A tyrosine on a helix of the target, a DUF721 domain-containing protein from a Deltaproteobacteria bacterium, lay at the heart of this site, with aromatic rings from an antibody Fv resting against it. The structures here were computed, and each change in binding reflects how a structure prediction model rated the variant's interface, not a measurement.

Target: MTKKRYNISSVKPAYSIISEVMGSSPWIKDGMTLGAILNNWELIAGDNHKSLKPVELKNGKLLIQVPDSVWLNDVQYYKEDLRTKINQFLGSEIVKELKFYIK

Starting antibody: VH: QVQLQQSGAELVKPGASVKLSCKASGYTSSFNFMQWVKQRPGQGLEWIGEIDLSTGYTNYNQKFKGKATLTVDTSSSTAYMQLSSLTSEDSAVYYCANHSRGSFYWGQGTTLTVSS VL: DVVMTQTPLSLPVSLGDQASISCRSSQSVVDSDGNTFVHWYLQKPGQSPKLLIYKVSNRASGVPDRFSGSGSGTDFTLKISRVEAEDLGVYFCSQRYNGLATFGGGTKLEIK

In silico complex, binder last:
């Protein structure tokens, strides 16, 4: 069975265009950034996209819901990789910190 | 339980390239990164880098950029590491490893010998 | 770049002795959530490494309770309360911080 493959480097970041048009309000920027992450979450998170759920971005902190303590432990090991993948998609270091919690 | 099966020993000449493989089976990973580790005879372990088996995202130890290239075939769950411009310093056992579900699984190792 | 300095390089023991192995990191490896990804492995001759302790103090499945890990900040210790013959080999610590991993130089546990 062949999995669908995505080349993350071919996805243009929409965030910088939206930020220029919508101005500098922190709440508007955070909401639009979260929207861009969510719209492209399968490309960013790969096979984990249904289990990890970004829920809030505030002041560079991205809050992500995980299903249980096993996922919480595993994601913490790879948290910097995930933050880097998100920021590569966004085109800049917008996400400063990832926080995880169990639903 | 995760099982990691690596390709067999390689004997190659200096200046050549080699492509090592690691096939993953038997797991339902919450994260699916393959680690690569070098161990020269009588020496410790060096982390080479990692690849996300579902997206192809790679992260390298700076020391190994330009030496190692990590790729994946998601249809076969097989990770590859190509080592280029081989020298005697590349003679080592190479391990793949996977951190999943609170544990750390190691392949059996592939011995690479670079000999003139 | 986090350097893991492991001591001693060689640890001769008699069977039944307590053994203690140290790893020190060149900087704190505690992440923003308070996690410390310091692991310990045993590599027996001719074998791949096997996980003993993960996240400082947690024994991996099937690891005897004579193995214990402790530490915080930059100083980490693996203890074996009563060394048995199957415990001989080379011990490694590792760390994971900021998306990068490094290993200690190893400690050979051997008979006096």
């Amino acid at each position: 069975m062949t999995k669908k493959r995505y080349n993350i480097s071919s996805v243009k970041p929409a965030y910088s265009i939206i930020s220029e048009v919508m101005g500098s309000s922190p709440w508007i920027k955070d909401g639009m950034t979260l929207g861009a992450i969510l719209n492209n979450w399968e490309l960013i998170a790969g096979d984990n996209h249904k289990s990890l759920k970004p829920v809030e971005l505030k002041n560079g902190k991205l809050l992500i819901q995980v299903p249980d303590s096993v996922w919480l432990n595993d994601v913490q090991y790879y948290k910097e990789d995930l933050r880097t993948k998100i920021n590569q998609f966004l085109g800049s270091e917008i996400v400063k910190e990832l926080k995880f919690y169990i639903k | 339980q995760v099982q990691l099966q690596q390709s067999g020993a390689e004997l190659v000449k200096p200046g050549a390239s080699v492509k090592l493989s690691c096939k993953a089976s038997g797991y339902t990973s919450s994260f699916n990164f393959m680690q690569w580790v070098k161990q020269r005879p009588g020496q410790g372990l060096e982390w080479i880098g990692e690849i996300d088996l579902s997206t192809g995202y790679t992260n390298y130890n700076q020391k190994f950029k330009g030496k190692a290239t990590l790729t994946v075939d998601t249809s076969s769950s097989t990770a590859y590491m190509q080592l280029s411009s081989l020298t005697s310093e590349d003679s080592a056992v190479y391990y793949c490893a996977n951190h999943s579900r609170g544990s750390f699984y190691w392949g059996q190792g592939t011995t690479l010998t670079v000999s003139s | 770049d986090v350097v893991m300095t492991q001591t001693p390089l060689s640890l001769p023991v008699s069977l039944g002795d307590q053994a203690s192995i140290s790893c020190r990191s060149s900087q704190s490896v505690v992440d923003s959530d308070g996690n410390t990804f310091v692991h310990w492995y045993l590599q027996k001759p001719g074998q791949s490494p096997k996980l003993l302790i993960y996240k400082v103090s947690n024994r991996a499945s099937g690891v005897p309770d004579r193995f214990s890990g402790s530490g915080s900040g930059t100083d980490f210790t693996l203890k074996i309360s009563r060394v048995e013959a199957e415990d001989l080999g080379v011990y490694f610590c590792s760390q994971r911080y900021n998306g990068l991993a490094t290993f200690g130089g190893g400690t050979k546990l051997e008979i006096k």

HC and LC mark the antibody's heavy and light chains, each numbered sequentially; unmarked residues belong to the target. The central tyrosine, Tyr78, met HC Phe31 and HC Phe33, while its neighbour Tyr77 lay against HC His99, LC Phe37 and LC Arg96. Salt bridges to Lys79, Asp81, Lys85 and Lys99 bordered this aromatic centre. Each trial was built on, and compared with, the best sequence so far, called the working design.

Trial 1 combined HC p.Asp52Gly with LC p.Asp33Ser and was predicted to destabilize the complex severely. HC Asp52 in CDR-H2 had paired with Lys85, and LC Asp33 in CDR-L1 with Lys79 and Lys99. The variant could not be placed reliably, so lost charge pairing is only a plausible cause. Neither mutation was kept.

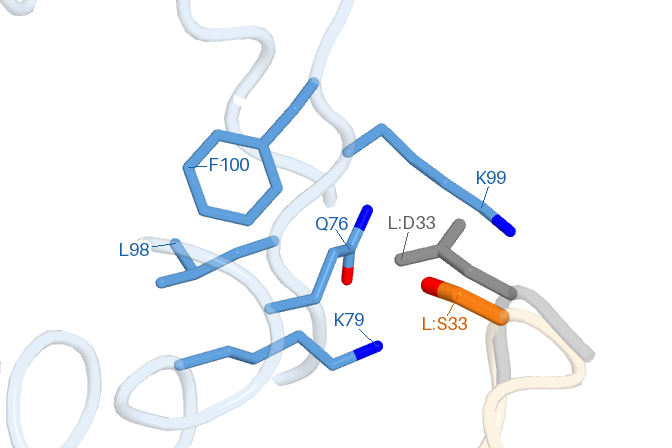
LC p.Asp33Ser is overlaid on the earlier pose near Gln76, Lys79 and Lys99, with the old side chain gray, the new one orange and target residues blue. These views use one predicted model apiece and draw its polar contacts as dashes; the text counts only contacts that most of the models share.

Trial 2, HC p.Ser100Asn in CDR-H3, was predicted to impair binding and was dropped. Serine had only grazed Asp74, and asparagine found no lasting partner. Nearby, HC Gly102 lost its backbone hydrogen bond to Asp74, suggesting that the larger side chain disturbed the loop.

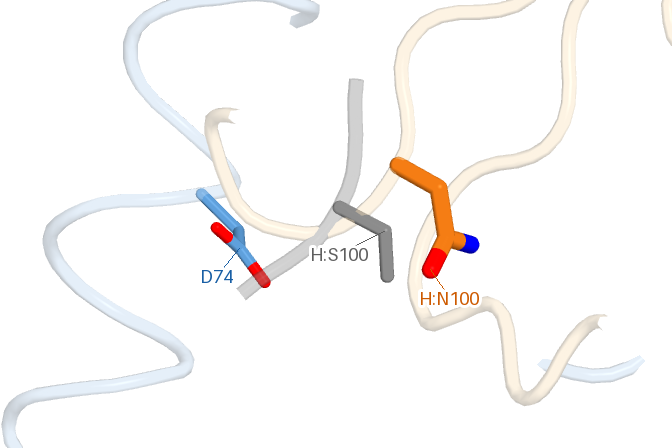
HC p.Ser100Asn is shown beside Asp74.

In trial 3, LC p.Asp31Ala in CDR-L1 was predicted to destabilize the complex. Aspartate had rested against Lys79 and formed a salt bridge with it, whereas the short, neutral alanine held no steady contact. Losing that pairing may have mattered, though HC contacts also rearranged. Aspartate stayed.

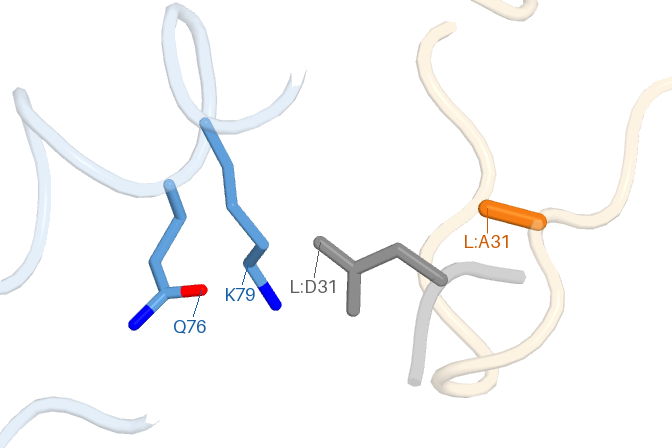
LC p.Asp31Ala appears with Gln76 and Lys79.

Trial 4 paired HC p.His99Trp with LC p.Arg96Leu, impairing predicted binding. In CDR-H3, tryptophan kept the backbone hydrogen bond to Tyr78 but lost histidine's packing against Tyr77. In CDR-L3, leucine still touched Tyr77 but could not replace arginine's salt bridge to Asp81. Either loss could have contributed, and the pair was discarded.

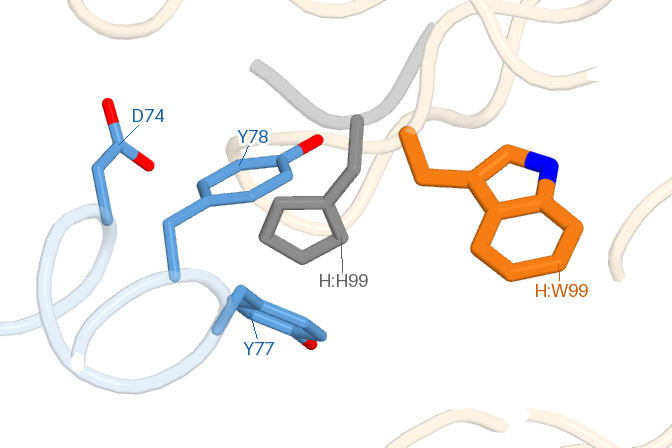
HC p.His99Trp is drawn with Asp74, Tyr77 and Tyr78.

Trial 5 introduced HC p.Thr55Asn in CDR-H2, which was predicted to impair binding and was not retained. Threonine had skimmed Leu43 through Gly46, as well as Lys85. Asparagine hydrogen-bonded to the Leu43 backbone, but HC Ser54 lost its bond to the Asp47 backbone and HC Tyr57 left Asp81, perhaps a poor exchange.

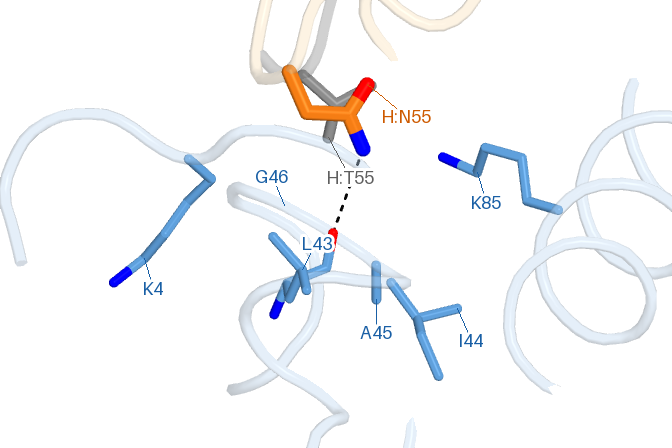
HC p.Thr55Asn is shown near Leu43 through Gly46 and Lys85.

In trial 6, HC p.Asn32His and HC p.Phe33Tyr, both in CDR-H1, were predicted to stabilize the complex. Asparagine had lacked a steady partner, while histidine lay against Asp47 and hydrogen-bonded to it. Tyrosine preserved the ring's packing against Tyr78 and Asp81 and added a hydrogen bond to Lys85, which a phenylalanine side chain cannot make. Adding polar contacts without sacrificing packing probably helped, though neither mutation was tested alone. Both entered the working design.

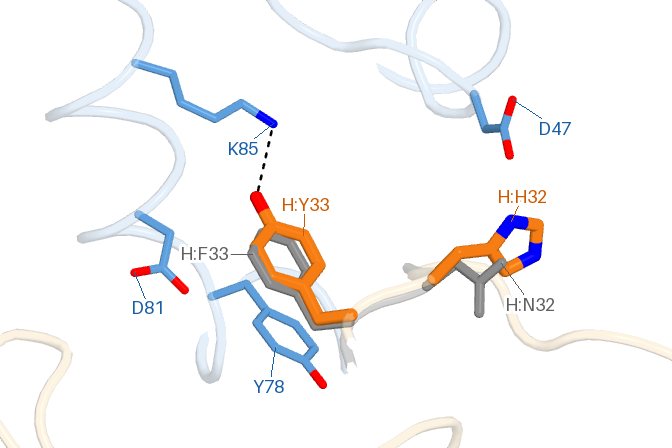
HC p.Asn32His and HC p.Phe33Tyr appear with Asp47, Tyr78, Asp81 and Lys85.

Trial 7, HC p.Phe104Ile with LC p.Phe37Leu, was predicted to impair binding greatly. Isoleucine gave up a faint CDR-H3 contact with Tyr77, and leucine in CDR-L1 kept Tyr77 but lost Gln76. The backbone bond from HC His99 to Tyr78 also disappeared. Smaller aliphatic groups may have supported this region less well than rings, and both phenylalanines stayed.

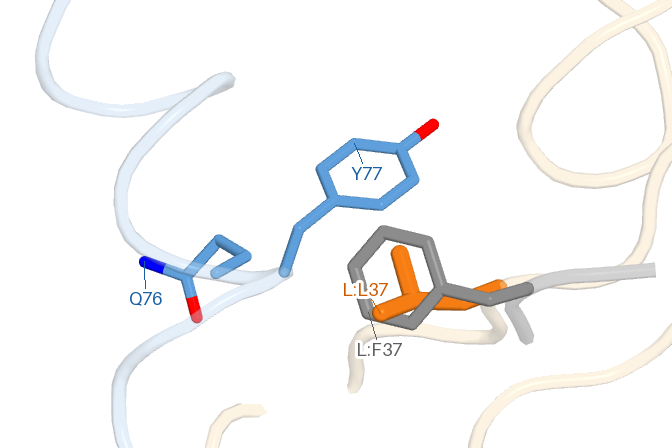
LC p.Phe37Leu is drawn beside Gln76 and Tyr77.

Trial 8, HC p.Ser30Gly in CDR-H1, was predicted to improve binding and was carried forward. In the working design, serine had touched Trp71 and made a backbone hydrogen bond to Asn48. Glycine kept only the bond, so the contacts did not explain the gain; greater backbone freedom is one possibility.

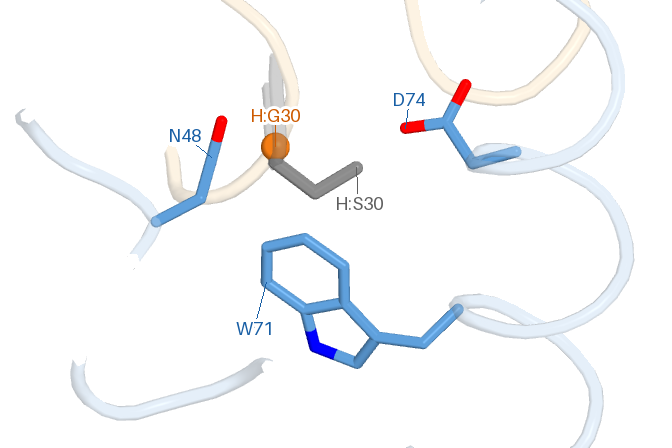
HC p.Ser30Gly is shown with Asn48, Trp71 and Asp74.

Trial 9 joined HC p.Tyr33His to LC p.Gly99Ala and was predicted to destabilize the complex. Histidine retained tyrosine's partners, and alanine in CDR-L3 brushed Glu80 and Asp81 as glycine had. These contacts offered no explanation, although hydrogen bonds from HC Gly30 to Asn48 and HC Asn59 to Asp81 were lost. The working design stood.

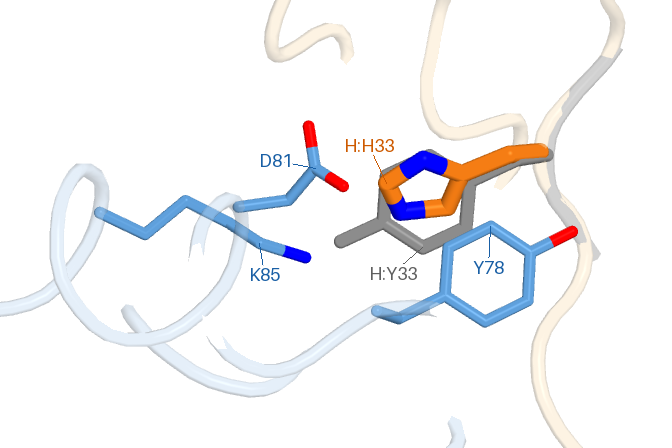
HC p.Tyr33His appears with Tyr78, Asp81 and Lys85.

With HC p.Tyr57Asp in trial 10, predicted binding was sharply impaired. The CDR-H2 tyrosine had spread across Asp81, Thr84 and Lys85, whereas aspartate engaged only Lys85. Its new salt bridge apparently could not make up for the broad surface of a ring, so tyrosine remained.

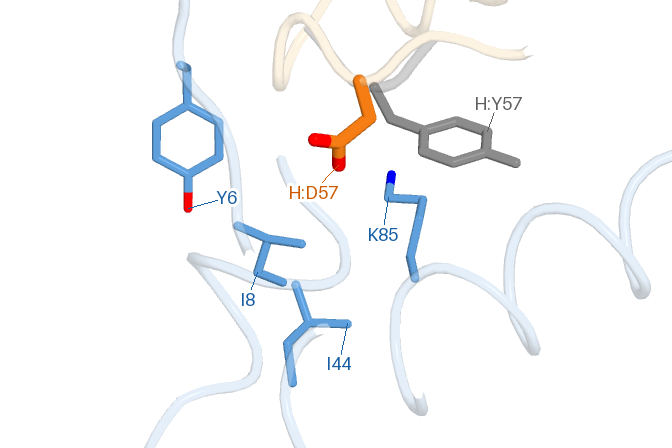
HC p.Tyr57Asp is shown near Tyr6, Ile8, Ile44 and Lys85, with the old binder overlaid on the new pose.

Trial 11 brought HC p.Tyr33Ile and LC p.Asn35Glu, together predicted to destabilize the complex strongly. Isoleucine still met Tyr78 but, lacking the ring and hydroxyl, lost Asp81 and Lys85. In CDR-L1, glutamate only grazed Gln76, where asparagine had packed and hydrogen-bonded. Both losses plausibly counted, and neither mutation was kept.

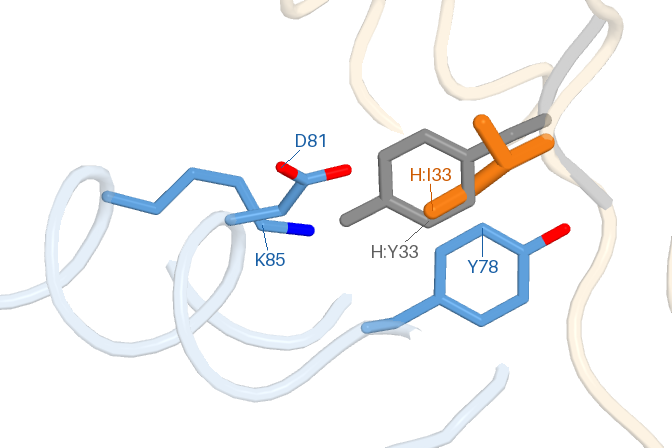
HC p.Tyr33Ile is drawn with Tyr78, Asp81 and Lys85.

In trial 12, HC p.Ser54Asn and HC p.Tyr57Ile were predicted to impair binding severely and were set aside. Serine had nestled against Gly46 and Asp47, bonding to the latter's backbone, while tyrosine had covered Asp81, Thr84 and Lys85. No trustworthy arrangement emerged for the variant, leaving its contacts unknown.

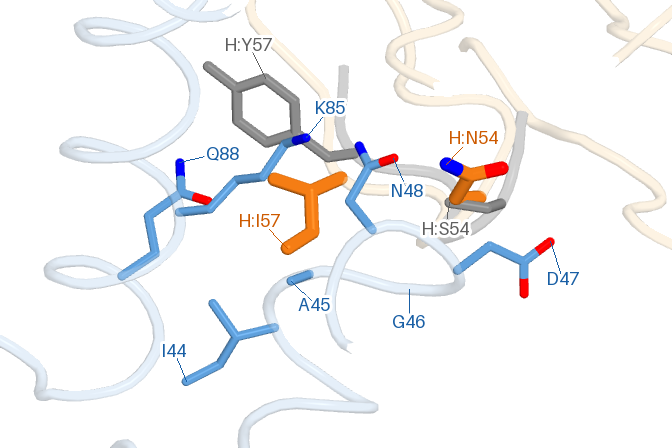
HC p.Ser54Asn and HC p.Tyr57Ile appear with Gly46, Asp47, Lys85 and Gln88.

Trial 13, HC p.Phe31Ile, was predicted to destabilize the complex. Isoleucine retained the hydrophobic partners Trp71, Val75 and Tyr78 but lost Asn48 and Asp74, and the flanking HC Gly30 and HC His32 lost hydrogen bonds. The ring's reach seemed to matter beyond its hydrophobicity, and phenylalanine stayed.

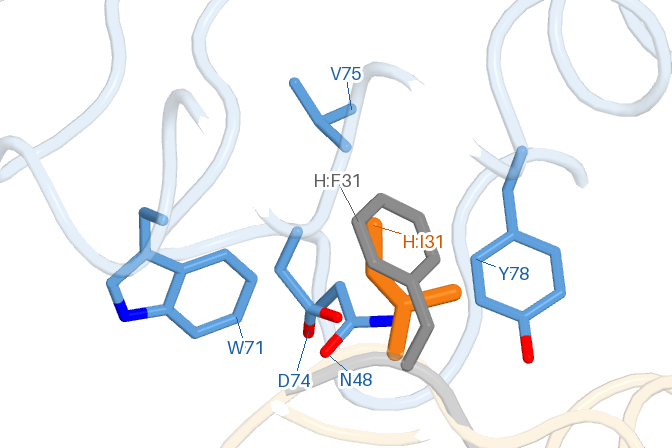
HC p.Phe31Ile is shown with Asn48, Trp71, Asp74, Val75 and Tyr78, with the old binder overlaid on the new pose.

Trial 14 combined HC p.Tyr57Trp with LC p.Phe37Trp and was predicted to improve binding. HC Trp57 kept tyrosine's packing and added a hydrogen bond to Gln88, while LC Trp37 extended beyond Gln76 and Tyr77 to Asn73. Polar contacts shifted too: LC Ser32 bonded to Lys79 and LC Tyr54 to Asn73, while salt bridges from LC Asp31 to Lys79 and LC Asp33 to Lys99 lapsed. The larger rings probably covered the helical surface better, although their separate shares were unknown. Both joined the working design.

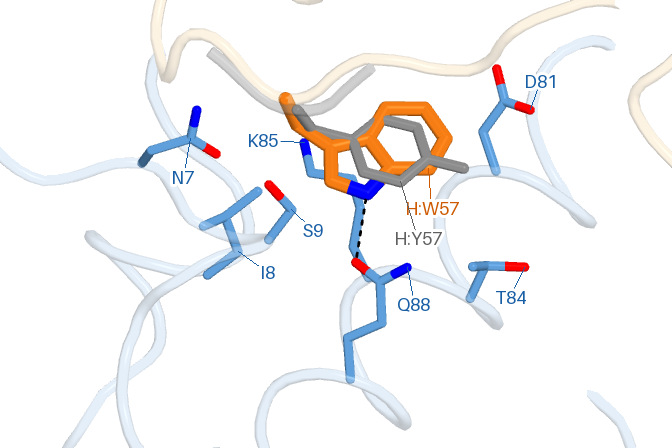
HC p.Tyr57Trp is drawn with Asp81, Thr84, Lys85 and Gln88.

In trial 15, HC p.Thr55Glu was predicted to impair binding and was dropped. Glutamate replaced threonine's glancing contacts with a salt bridge to Lys85, which did not explain the decline. As with asparagine earlier, a longer polar group may have cost more in shed water than its new bond returned.

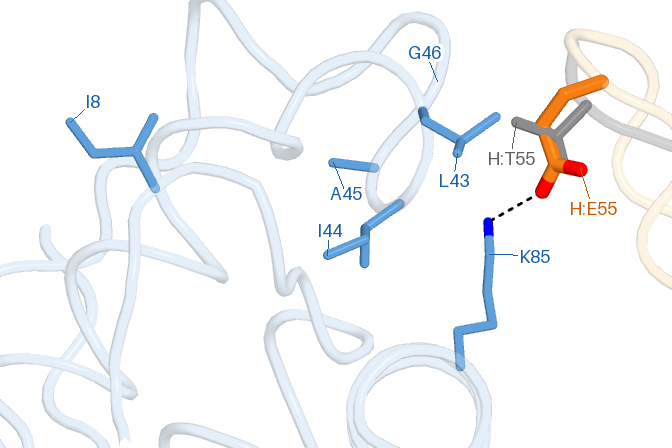
HC p.Thr55Glu appears near Leu43 through Gly46 and Lys85.

Trial 16 made HC p.Ser100Thr and HC p.Gly102Lys, and a large destabilization was predicted. Serine had lightly touched Asp74, and glycine Asn73 and Asp74; neither replacement held a contact. Between them, HC Arg101 gained a salt bridge to Asp74 but lost its backbone bond there and its packing against Val70. Added bulk may have reshaped CDR-H3, and the pair was rejected.

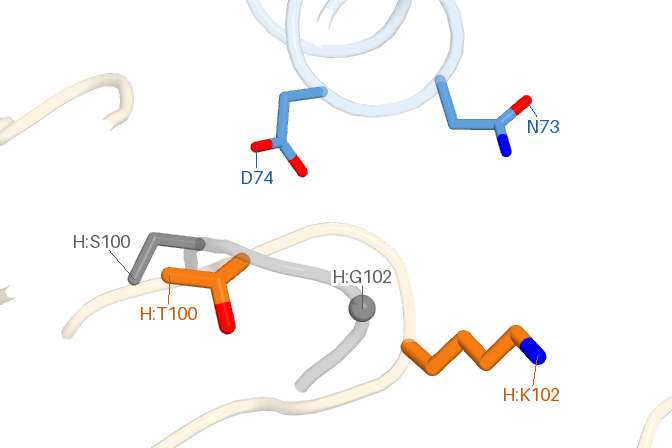
HC p.Ser100Thr and HC p.Gly102Lys are shown with Asn73 and Asp74.

Trial 17, HC p.Gly102Gln with LC p.Asn98Tyr, was predicted to impair binding heavily. Glutamine reached Tyr77, while the CDR-L3 tyrosine merely brushed Arg83 and asparagine's old neighbour Glu80. The antibody shifted, gaining salt bridges but losing the hydrogen bonds from HC His32 to Asp47 and HC Tyr33 to Lys85. Loosening CDR-H1 may have outweighed the gains, and the working design was unchanged.

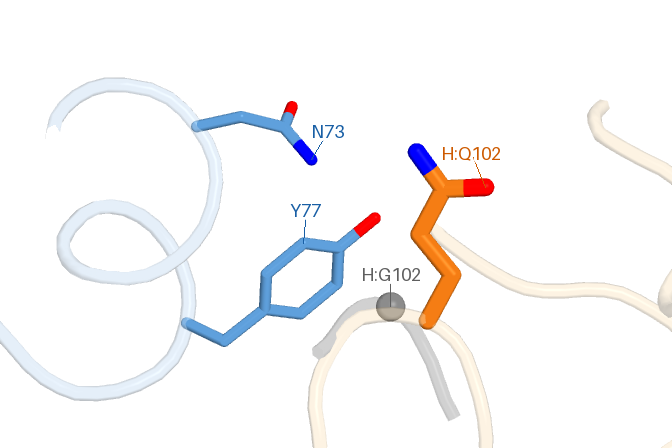
HC p.Gly102Gln appears with Asn73 and Tyr77, with the old binder overlaid on the new pose.

In trial 18, HC p.Ser54Glu and LC p.Lys55Tyr were predicted to destabilize the complex greatly. Glutamate lost serine's bond to the Asp47 backbone and put a negative charge beside that aspartate, probably causing repulsion. In CDR-L2, tyrosine forfeited lysine's hydrogen bond to Asn73 and only skimmed Gln76 and Tyr77. Neither was adopted.

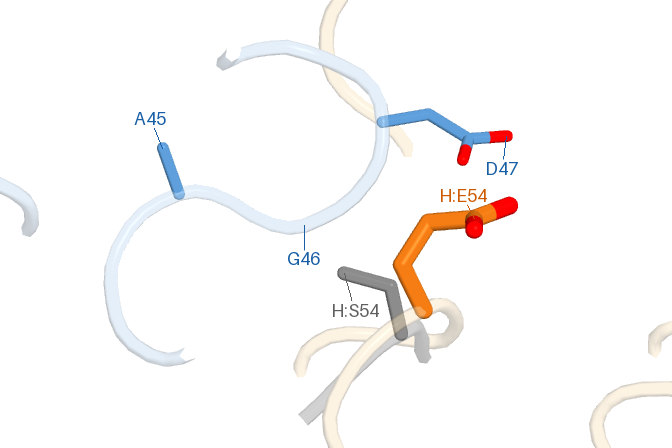
HC p.Ser54Glu is drawn with Ala45, Gly46 and Asp47.

The best design overall came from trial 14 and carried HC p.Ser30Gly, HC p.Asn32His, HC p.Phe33Tyr, HC p.Tyr57Trp and LC p.Phe37Trp. Its interface was modelled with confidence, and its predicted binding was greatly improved over the start.

Final antibody: VH: QVQLQQSGAELVKPGASVKLSCKASGYTSGFHYMQWVKQRPGQGLEWIGEIDLSTGWTNYNQKFKGKATLTVDTSSSTAYMQLSSLTSEDSAVYYCANHSRGSFYWGQGTTLTVSS VL: DVVMTQTPLSLPVSLGDQASISCRSSQSVVDSDGNTWVHWYLQKPGQSPKLLIYKVSNRASGVPDRFSGSGSGTDFTLKISRVEAEDLGVYFCSQRYNGLATFGGGTKLEIK

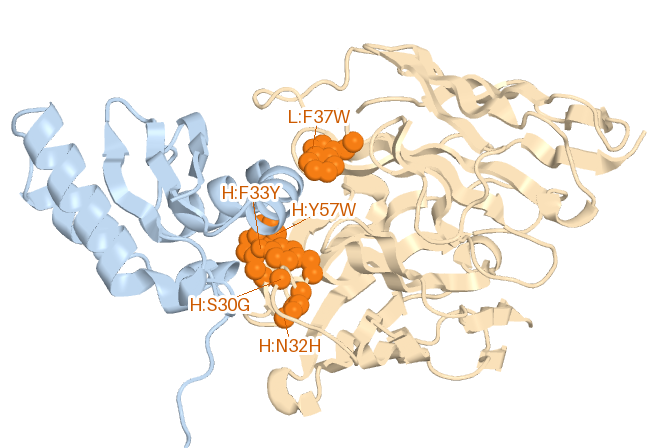
The whole final complex shows the target in pale blue and the antibody in pale orange, with side chains that differ from the start as orange spheres.

For this target, the predictions favoured broad aromatic side chains over the helical surface: HC Phe31 against Trp71, Val75 and Tyr78, HC Tyr33 and HC Trp57 around Asp81 and Lys85, and LC Trp37 over Asn73, Gln76 and Tyr77, with HC His99 alongside. Around these, they favoured hydrogen bonding from HC His32 and HC Ser54 to Asp47, LC Asn35 to Gln76 and LC Lys55 to Asn73. The preferred designs also kept complementary charges, with HC Asp52 facing Lys85, the CDR-L1 aspartates near Lys79 and LC Arg96 facing Asp81. Small residues fared best at HC positions 30, 54, 55, 100 and 102, although many of these preferences rested on paired mutations. The predictions weighed against trading rings for aliphatic groups, placing an acid beside Asp47, enlarging the small CDR-H3 residues, and gaining a salt bridge at the expense of broad packing.